Mutating a nanobody against a RelE/ParE family toxin

The starting design is a 125-residue nanobody that sits mainly along one helix of its target, a type II toxin-antitoxin system RelE/ParE family toxin from Pseudonocardiaceae. All structures and binding outcomes here are computed, not measured.

Target: MGYRVIVHDEVRQIAATLPKAALTSFNEALTVLELTPRNGELLNPAKPDGVWELLFHGGRGRLFYLIIEHAVEVHAVDAQHIG

Starting nanobody: DVQLVESGGGSVQAGGSLRLSCAASGKTSGIFAMGWFRQAPGKEREGVAAGFPASGRTYYADSVKGRFTVSLDNAENTVYLQMNSLKPEDTALYYCAALVLRGGYTDPNNREAYWGQGTQVTVSS

In silico complex, binder last:
Amino acid sequence: MGYRVIVHDEVRQIAATLPKAALTSFNEALTVLELTPRNGELLNPAKPDGVWELLFHGGRGRLFYLIIEHAVEVHAVDAQHIG
Amino acid sequence: DVQLVESGGGSVQAGGSLRLSCAASGKTSGIFAMGWFRQAPGKEREGVAAGFPASGRTYYADSVKGRFTVSLDNAENTVYLQMNSLKPEDTALYYCAALVLRGGYTDPNNREAYWGQGTQVTVSS
């Protein structure tokens, strides 16, 4: 198994409001985090342990996460979607 | 509910190519993602590549980008991994995996993973 993805409550709340196409893309994004989380973008290159971003739904969604390498975990900590 | 059969592994010299195949059978209509993992002796299993039947999107580990290509044949429920420019460090047991969503809900907690038995890839210098 790849990384264990832990979806924080704030992200779960946003996911519950997504329309069908956005939700499908969001679930693809979570699978990317499980398998190859470095396919996103590190927001501050000077902070290699900092926050990453993966776009979904054609860039209309943004998923923010942390890679906790020693625990083999990815924490999805925030998300935004512009409708 | 889903059975996965890998094929295409073998031995090759560095710089060579191999093509892995993984055919899914059983209750395949719920397959959301198919992909490849690998595990070398004494190392953790790592994700290699994944494809999503609905969107056609593909994703890769950094170590294989530009060298490996994953592709999907939705009609045959088959995922392929074309491995080019192989290196000794690619030597591993390669596993196919399929993710199936339970019910109509796409929450991560409603997913099941099915695994193949693995196919060995050995790259000699």
């Amino acid at each position: 198994m790849g990384y264990r993805v832990i979806v924080h409550d704030e992200v779960r709340q946003i996911a519950a409001t997504l329309p069908k196409a956005a939700l499908t893309s969001f679930n693809e994004a979570l699978t990317v985090l499980e398998l190859t989380p470095r396919n996103g973008e590190l927001l501050n290159p000077a902070k290699p342990d900092g926050v990453w971003e993966l776009l979904f739904h054609g860039g209309r969604g943004r998923l923010f996460y942390l890679i906790i390498e020693h625990a083999v975990e990815v924490h999805a900590v925030d998300a935004q979607h512009i409708g | 509910d889903v059975q996965l059969v890998e094929s295409g592994g073998g031995s090759v010299q560095a710089g060579g190519s191999l093509r892995l195949s993984c055919a899914a059978s059983g209750k395949t209509s719920g397959i959301f993602a198919m992909g490849w993992f690998r595990q070398a002796p004494g190392k953790e299993r790592e994700g290699v590549a994944a494809g999503f039947p609905a969107s056609g999107r593909t994703y890769y580990a950094d170590s294989v980008k530009g060298r490996f290509t994953v592709s999907l044949d939705n009609a045959e429920n088959t995922v392929y991994l074309q491995m080019n420019s192989l290196k000794p460090e690619d030597t591993a047991l390669y596993y196919c995996a399929a993710l199936v969503l339970r019910g109509g809900y796409t929450d991560p907690n409603n997913r099941e993973a099915y695994w193949g038995q693995g196919t060995q890839v050995t790259v000699s210098s």

Numbering runs sequentially along each chain, without an antibody scheme. The binder's Phe32 in CDR1 and Phe52, Ser55 and Tyr59 in CDR2 cover the target's Asn27, Glu28, Thr31, Val32 and Asn39. CDR3 reaches the target's Arg12, Asn27, Leu30, Thr31 and Glu34, while the framework touches its Met1, Leu35 and Asn39. Each mutant is built on and compared with the best design so far, called the reference, which is initially the starting design.

The first mutant has asparagine in place of Ser55, which hydrogen-bonds to the target's Glu28. Neither mutant nor reference is predicted to be the better binder, so the reference stays. Asparagine keeps the hydrogen bond, suggesting that another small neutral donor can do this job, though the binder's Pro108 leaves the target's Leu30.

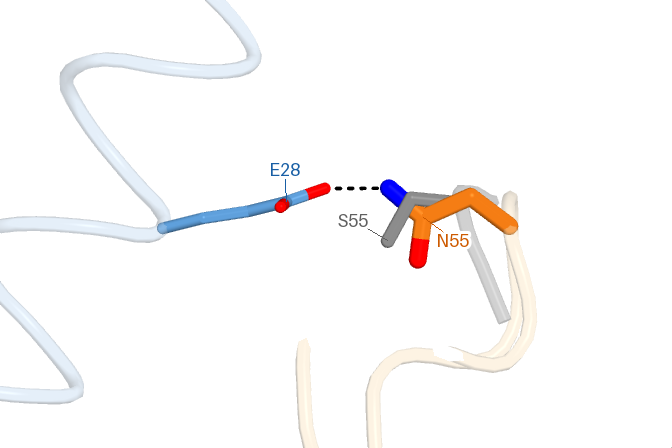
Asparagine in place of Ser55 beside the target's Glu28, with the old side chain gray, the new one orange and target residues blue. Dashes in these pictures mark polar contacts in a single prediction; the discussion ignores those that don't recur across predictions.

Next come aspartate in place of Phe52, which rests on the target's Glu28, Thr31 and Val32, and serine in place of Thr106, which lies against the target's Asn27. Predicted affinity drops sharply, and the model finds no reliable pose. Trading a broad ring for a negative charge beside Glu28 is the likelier culprit, but the mutations are not separated.

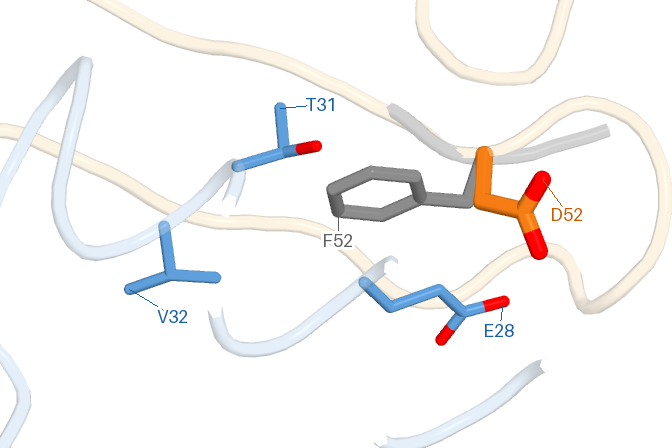
Aspartate in place of Phe52, overlaid on the earlier pose, with the target's Glu28, Thr31 and Val32.

Another mutant has aspartate in place of Ser55, the partner of the target's Glu28, and glutamate in place of Asn109, which has no steady contact. Put simply, the pair is predicted to make the binder stick less tightly, and its placement becomes uncertain. Unlike serine or asparagine, a charged aspartate cannot donate a hydrogen bond to Glu28 and would probably repel it.

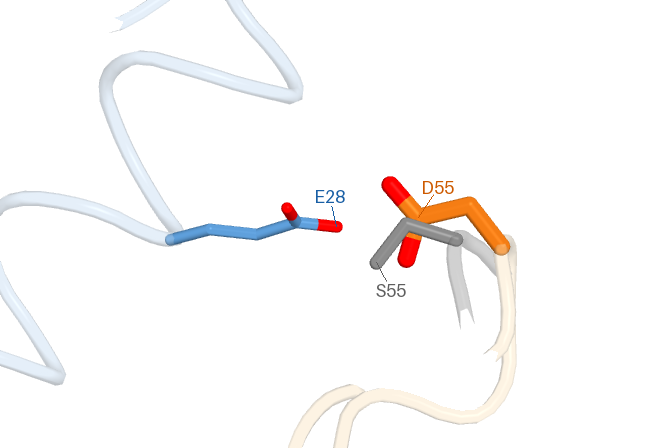
Aspartate in place of Ser55 beside the target's Glu28.

Now take leucine in place of Phe52, the ring over the target's Glu28, Thr31 and Val32. This mutant is predicted to be a much weaker binder than the reference, with no dependable pose. Hydrophobicity alone is evidently not enough, and the patch probably needs the ring's broad, flat face.

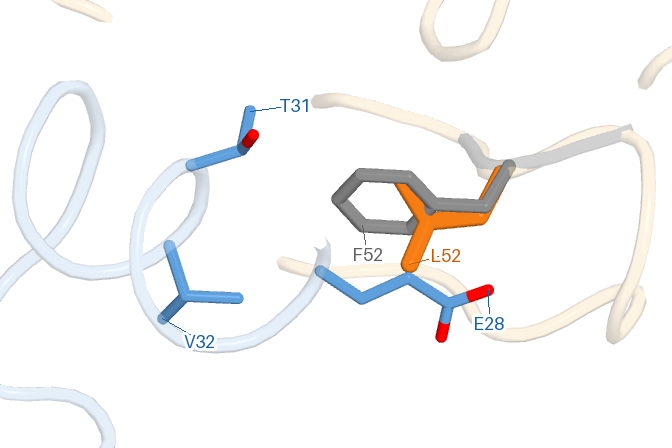
Leucine in place of Phe52, overlaid on the earlier pose, with the target's Glu28, Thr31 and Val32.

In CDR1, tyrosine goes in place of Phe32, which lies against the target's Asn27 and Glu28. Of the two designs, the reference is the better predicted binder, and the mutant's pose is uncertain. The only addition is a hydroxyl, which may lack room or a hydrogen-bond partner.

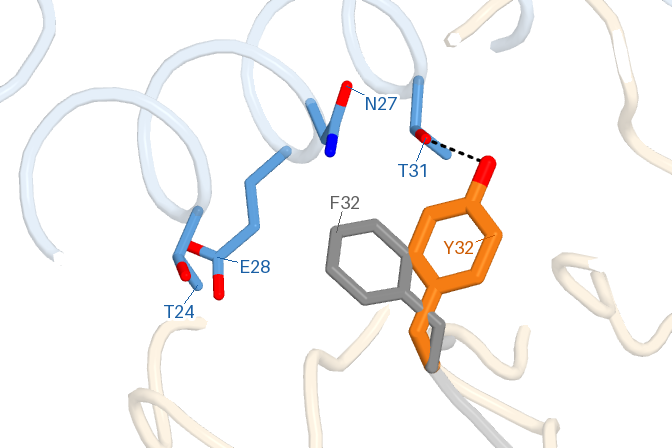
Tyrosine in place of Phe32 near the target's Thr24, Asn27, Glu28 and Thr31.

Leucine in place of Phe32 changes the same contact with the target's Asn27 and Glu28. Computed affinity decreases, again without a trustworthy pose. Together with the tyrosine result, this suggests a site that fits phenylalanine's size and shape closely.

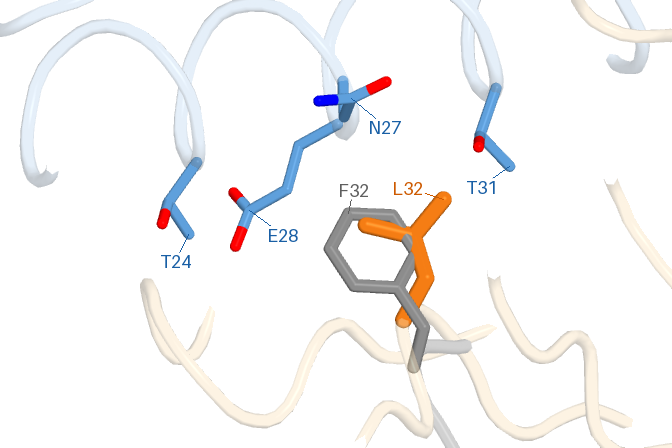
Leucine in place of Phe32 near the target's Thr24, Asn27, Glu28 and Thr31.

The next mutant combines tyrosine in place of Phe32 with leucine in place of Thr106, both positions that touch the target's Asn27. It is expected to hold the target less tightly and has no settled pose. Tyrosine alone does similar harm, so this says little about the leucine.

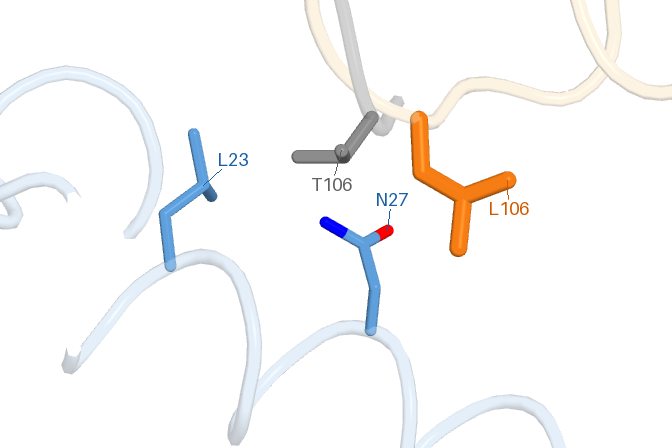
Leucine in place of Thr106, overlaid on the earlier pose, with the target's Leu23 and Asn27.

In CDR2, arginine goes in place of Ser55, which bonds to the target's Glu28, and tyrosine in place of Arg57, which only grazes it. The mutant is a far weaker predicted binder and cannot be placed reliably. Arginine might seem a natural partner for glutamate, but it may be too long for a serine's space, and losing Arg57 could also matter.

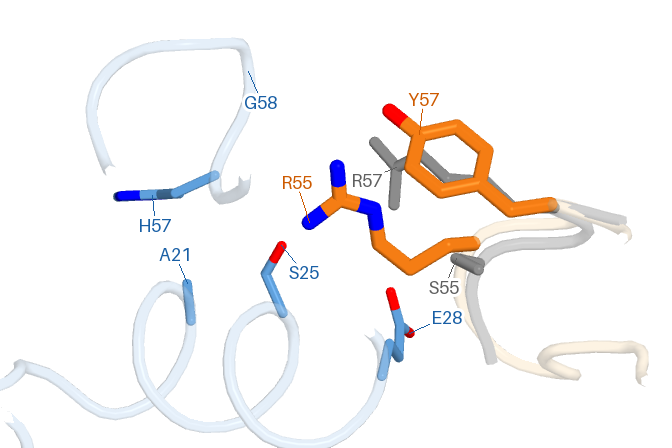
Arginine in place of Ser55 and tyrosine in place of Arg57, with the target's Ser25, Glu28 and nearby residues.

Then comes valine in place of Ala50, a CDR2 residue that only brushes the target's Leu35. The better binder of the two is predicted to be the mutant, which becomes the reference. Valine packs against Leu35, and the binder's Tyr105 gains contact with the target's Leu23. The two extra methyl groups probably fill a hydrophobic gap that alanine leaves open.

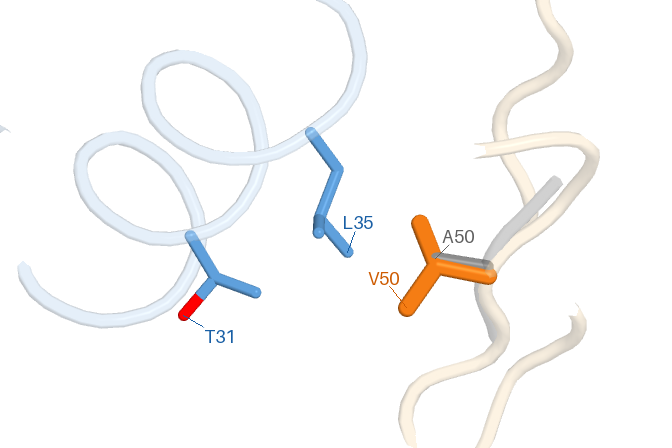
Valine in place of Ala50 with the target's Thr31 and Leu35.

The following mutant has threonine in place of Ser55, threonine in place of Gly104 and glutamate in place of Asn109. Ser55 bonds to the target's Glu28, Gly104 skims its Asn27, and Asn109 has no steady contact. Predicted affinity rises greatly, and all three mutations carry forward.

Thr55 keeps the hydrogen bond and also packs against Glu28, Thr104 reaches the target's Leu23, and Glu109 still has no regular partner. CDR3 seems to resettle: Leu99 meets the target's Thr31, the Gly103 backbone bonds to its Asn27, and Tyr105 shifts from its Leu23 to its Val5, while Arg111 loses its bond to Thr31. The added packing plausibly explains the gain, though no single mutation can be credited.

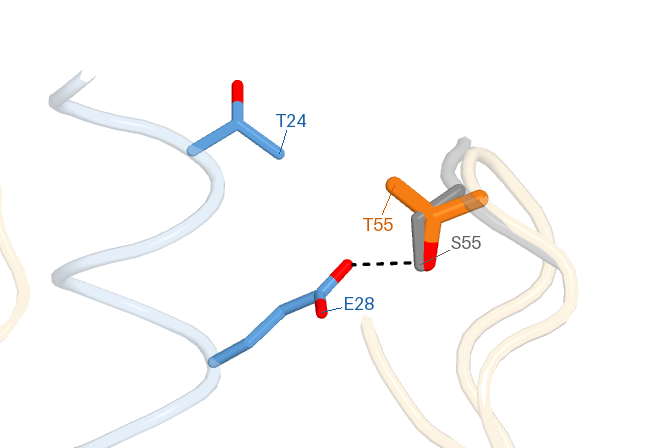
Threonine in place of Ser55 with the target's Thr24 and Glu28.

Now tyrosine goes in place of Phe32, isoleucine in place of Leu99 and leucine in place of Gly103. Phe32 lies on the target's Asn27 and Glu28, Leu99 on its Thr31, and Gly103 bonds to Asn27 through the backbone. These changes are predicted to loosen binding greatly, leaving no reliable pose. The tyrosine is already suspect, and the other two may disturb the shape of CDR3.

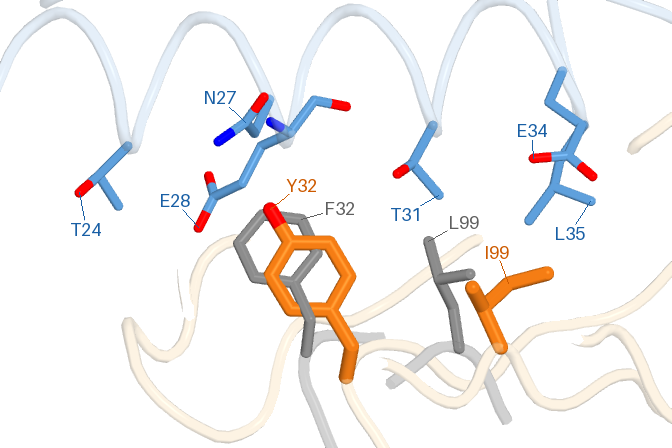
Tyrosine in place of Phe32 and isoleucine in place of Leu99, with target residues including Asn27, Glu28 and Thr31.

Within CDR3, the next mutant has phenylalanine in place of Leu101, isoleucine in place of Thr104 and asparagine in place of Tyr105. Leu101 touches the target's Asn27 and Thr104 its Leu23. Tyr105 spans the target's Val5, Asn27 and Leu30, bonding to Glu34 and, through the backbone, Asn27. The mutant is predicted to be much weaker than the reference.

Phe101 and Ile104 hardly reach the target. Asn105 keeps the backbone bond and the Leu30 contact and bonds to the target's Thr31, but loses Val5 and Glu34. Giving up tyrosine's reach is a likely cost, although all three positions lose packing.

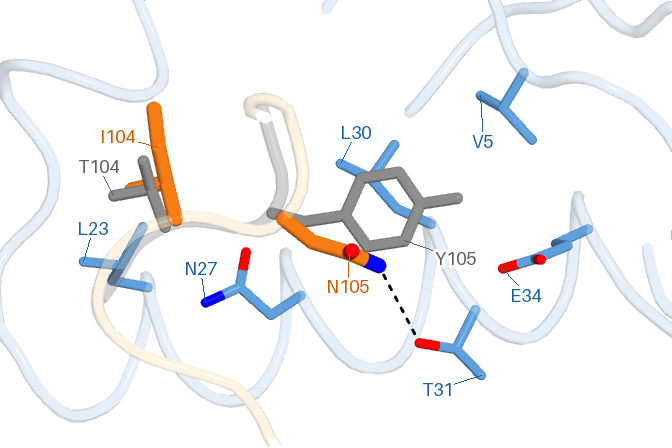
Asparagine in place of Tyr105 and isoleucine in place of Thr104, with target residues including Val5, Leu23, Leu30 and Glu34.

Next are histidine in place of Tyr59, which rests on the target's Val32 and Asn39, and lysine in place of Ala113, which has no steady contact. The mutant comes out as the better predicted binder and becomes the reference. His59 keeps only Val32, while Lys113 forms a salt bridge with the target's Glu34. The binder's Tyr105 also gains packing on Glu34, and its Thr106 on the target's Arg12. The charge pair is the most obvious explanation, but it is not tested alone.

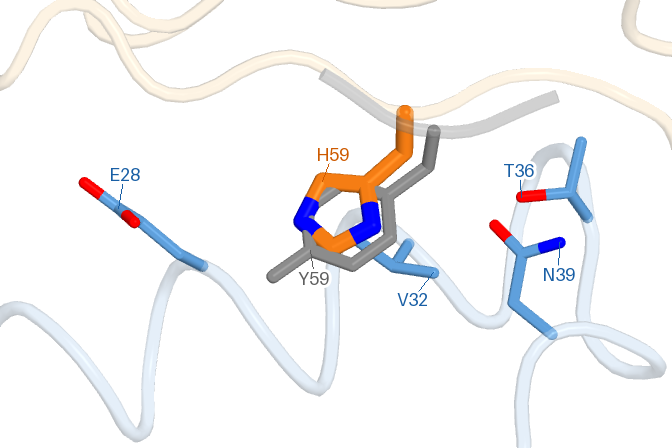
Histidine in place of Tyr59 with the target's Glu28, Val32, Thr36 and Asn39.

Another mutant has tyrosine in place of His59, valine in place of Leu99 and aspartate in place of Gly103. The old residues touch the target's Val32, Thr31 and, now only faintly, Asn27, respectively. Predicted affinity is about maintained, and the reference stays. Tyr59 regains the target's Asn39, Val99 barely reaches Thr31, and Asp103 has no steady partner. Elsewhere, CDR3 loses the target's Leu23 and Val5 but adds packing on its Phe26 and a salt bridge from Asp107 to its Arg12, so gains and losses may cancel.

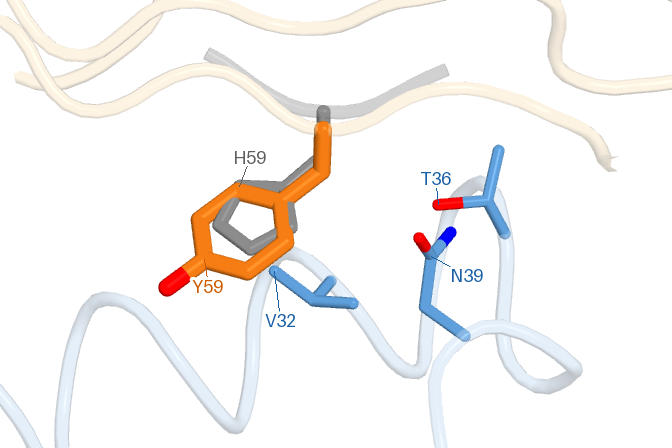
Tyrosine in place of His59 with the target's Val32, Thr36 and Asn39.

Now consider leucine in place of Thr106, which by this point nestles against the target's Val7, Arg12 and Phe26 and makes a backbone hydrogen bond to Arg12. The binder is predicted to stick less tightly. Leucine keeps those contacts, but the binder's Thr104 loses the target's Leu23, and Tyr105 stops packing on its Glu34. The bond to the target's Asn39 also passes from Tyr60 to His59. The larger side chain may nudge its neighbors out of position.

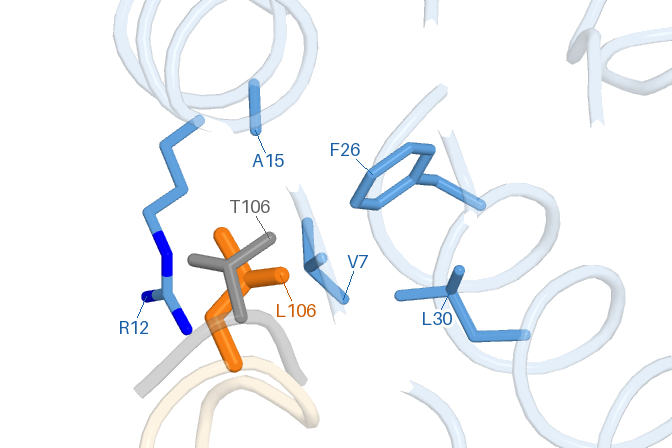
Leucine in place of Thr106 with the target's Val7, Arg12, Ala15, Phe26 and Leu30.

The next combination is tyrosine in place of His59, valine in place of Leu99 and leucine in place of Thr106, changing the contacts with the target's Val32, its Thr31 and its Val7, Arg12 and Phe26. This is a much weaker predicted binder. Tyr59 adds the target's Asn39, but Val99 hardly touches Thr31, and Leu106 loses Val7 and the backbone bond. CDR3 also releases the target's Leu23 and Val5, so a poorer fit along the loop is the likely cause.

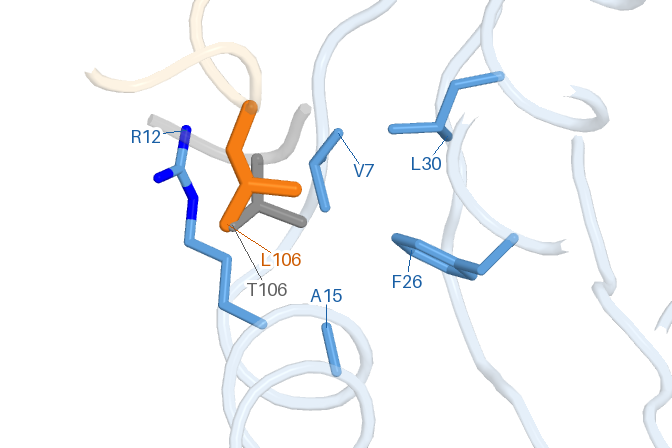
Leucine in place of Thr106 in this triple mutant, with the target's Val7, Arg12 and Phe26 among the residues drawn.

A related mutant has tyrosine in place of His59, aspartate in place of Gly103 and leucine in place of Thr106. His59 touches the target's Val32, Gly103 grazes its Asn27, and Thr106 sits by its Val7, Arg12 and Phe26. The reference is by far the better predicted binder. Tyr59 again reaches the target's Asn39, but Asp103 finds no partner and Leu106 only skims the surface. Perhaps a loop without glycine's flexibility is less able to accommodate leucine.

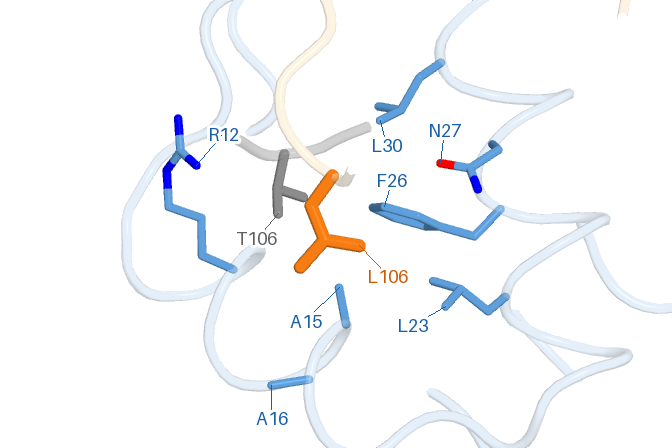
Leucine in place of Thr106 near target residues including Arg12, Ala15, Phe26 and Leu30.

Then comes just the pair, tyrosine in place of His59 on the target's Val32 and leucine in place of Thr106 on its Val7, Arg12 and Phe26. Computed affinity decreases, much as with the leucine alone. Tyr59 adds the target's Asn39, while Leu106 trades Arg12 and Phe26 for Leu30, and Thr104 again loses the target's Leu23. Both triple mutants fare worse than this pair, suggesting that Val99 and Asp103 each add a cost alongside Leu106, although they are tolerated together with Thr106.

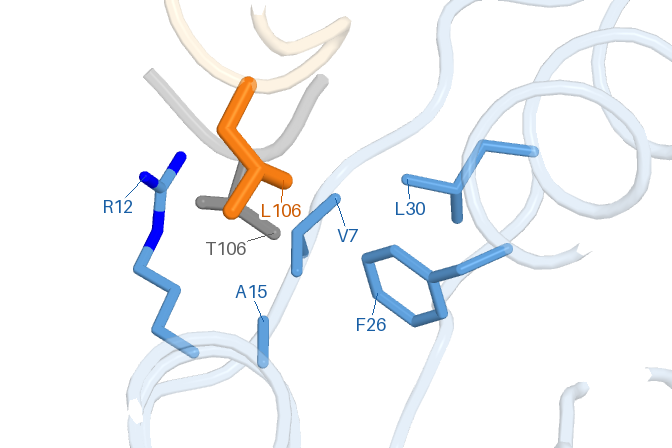
Leucine in place of Thr106 in the double mutant, with the target's Val7, Arg12, Ala15, Phe26 and Leu30.

Another mutant has serine in place of Gly103, which brushes the target's Asn27, and leucine in place of Lys113, the salt-bridge partner of its Glu34. The binder is expected to stick far less tightly. Ser103 makes no steady contact, and Leu113 packs against the target's Leu35 instead of pairing with Glu34. Thr104 and Tyr105 also lose packing. The missing charge probably matters, though the serine may contribute.

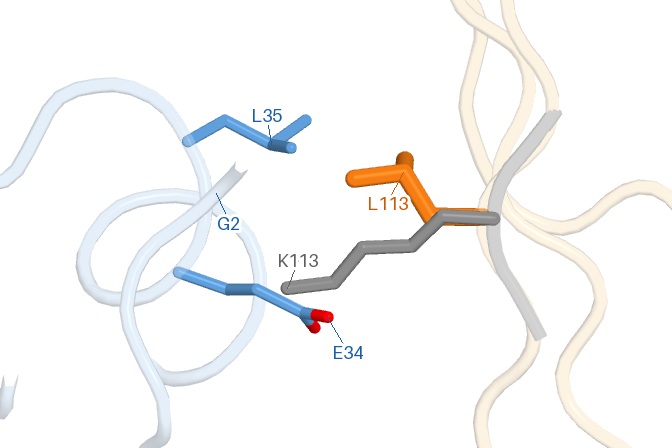
Leucine in place of Lys113, with the old binder overlaid on the new pose and the target's Gly2, Glu34 and Leu35.

The best design overall therefore carries Val50, Thr55, His59, Thr104, Glu109 and Lys113. It is predicted to bind far better than the starting design, with a confidently modelled interface.

Final nanobody: DVQLVESGGGSVQAGGSLRLSCAASGKTSGIFAMGWFRQAPGKEREGVAVGFPATGRTHYADSVKGRFTVSLDNAENTVYLQMNSLKPEDTALYYCAALVLRGTYTDPENREKYWGQGTQVTVSS

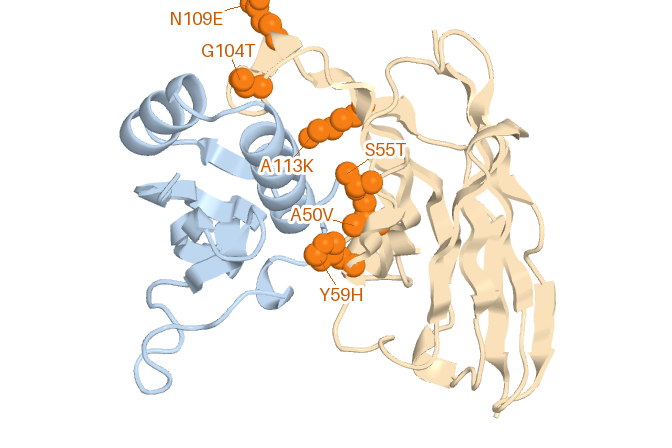
The final complex, with the target pale blue, the binder pale orange and side chains that differ from the start as orange spheres.

For this target, the predictions favor close packing along the helix from Leu23 to Leu35, with partners for its Glu28 and Glu34. On the binder, that means phenylalanine at 32 and 52, valine at 50 against the target's Leu35, and a small neutral hydrogen-bond donor at 55, with Arg57 also pairing with Glu28. Position 59 appears to accept histidine or tyrosine. In CDR3, they favor leucines at 99 and 101, threonine at 104 against the target's Leu23, tyrosine at 105 reaching its Val5 and Glu34, compact threonine at 106, and lysine at 113 opposite Glu34, though several of these preferences rest on combined mutations. They argue against replacing either phenylalanine, putting acidic residues beside the target's Glu28, adding bulk at 106 or giving up the positive charge at 113.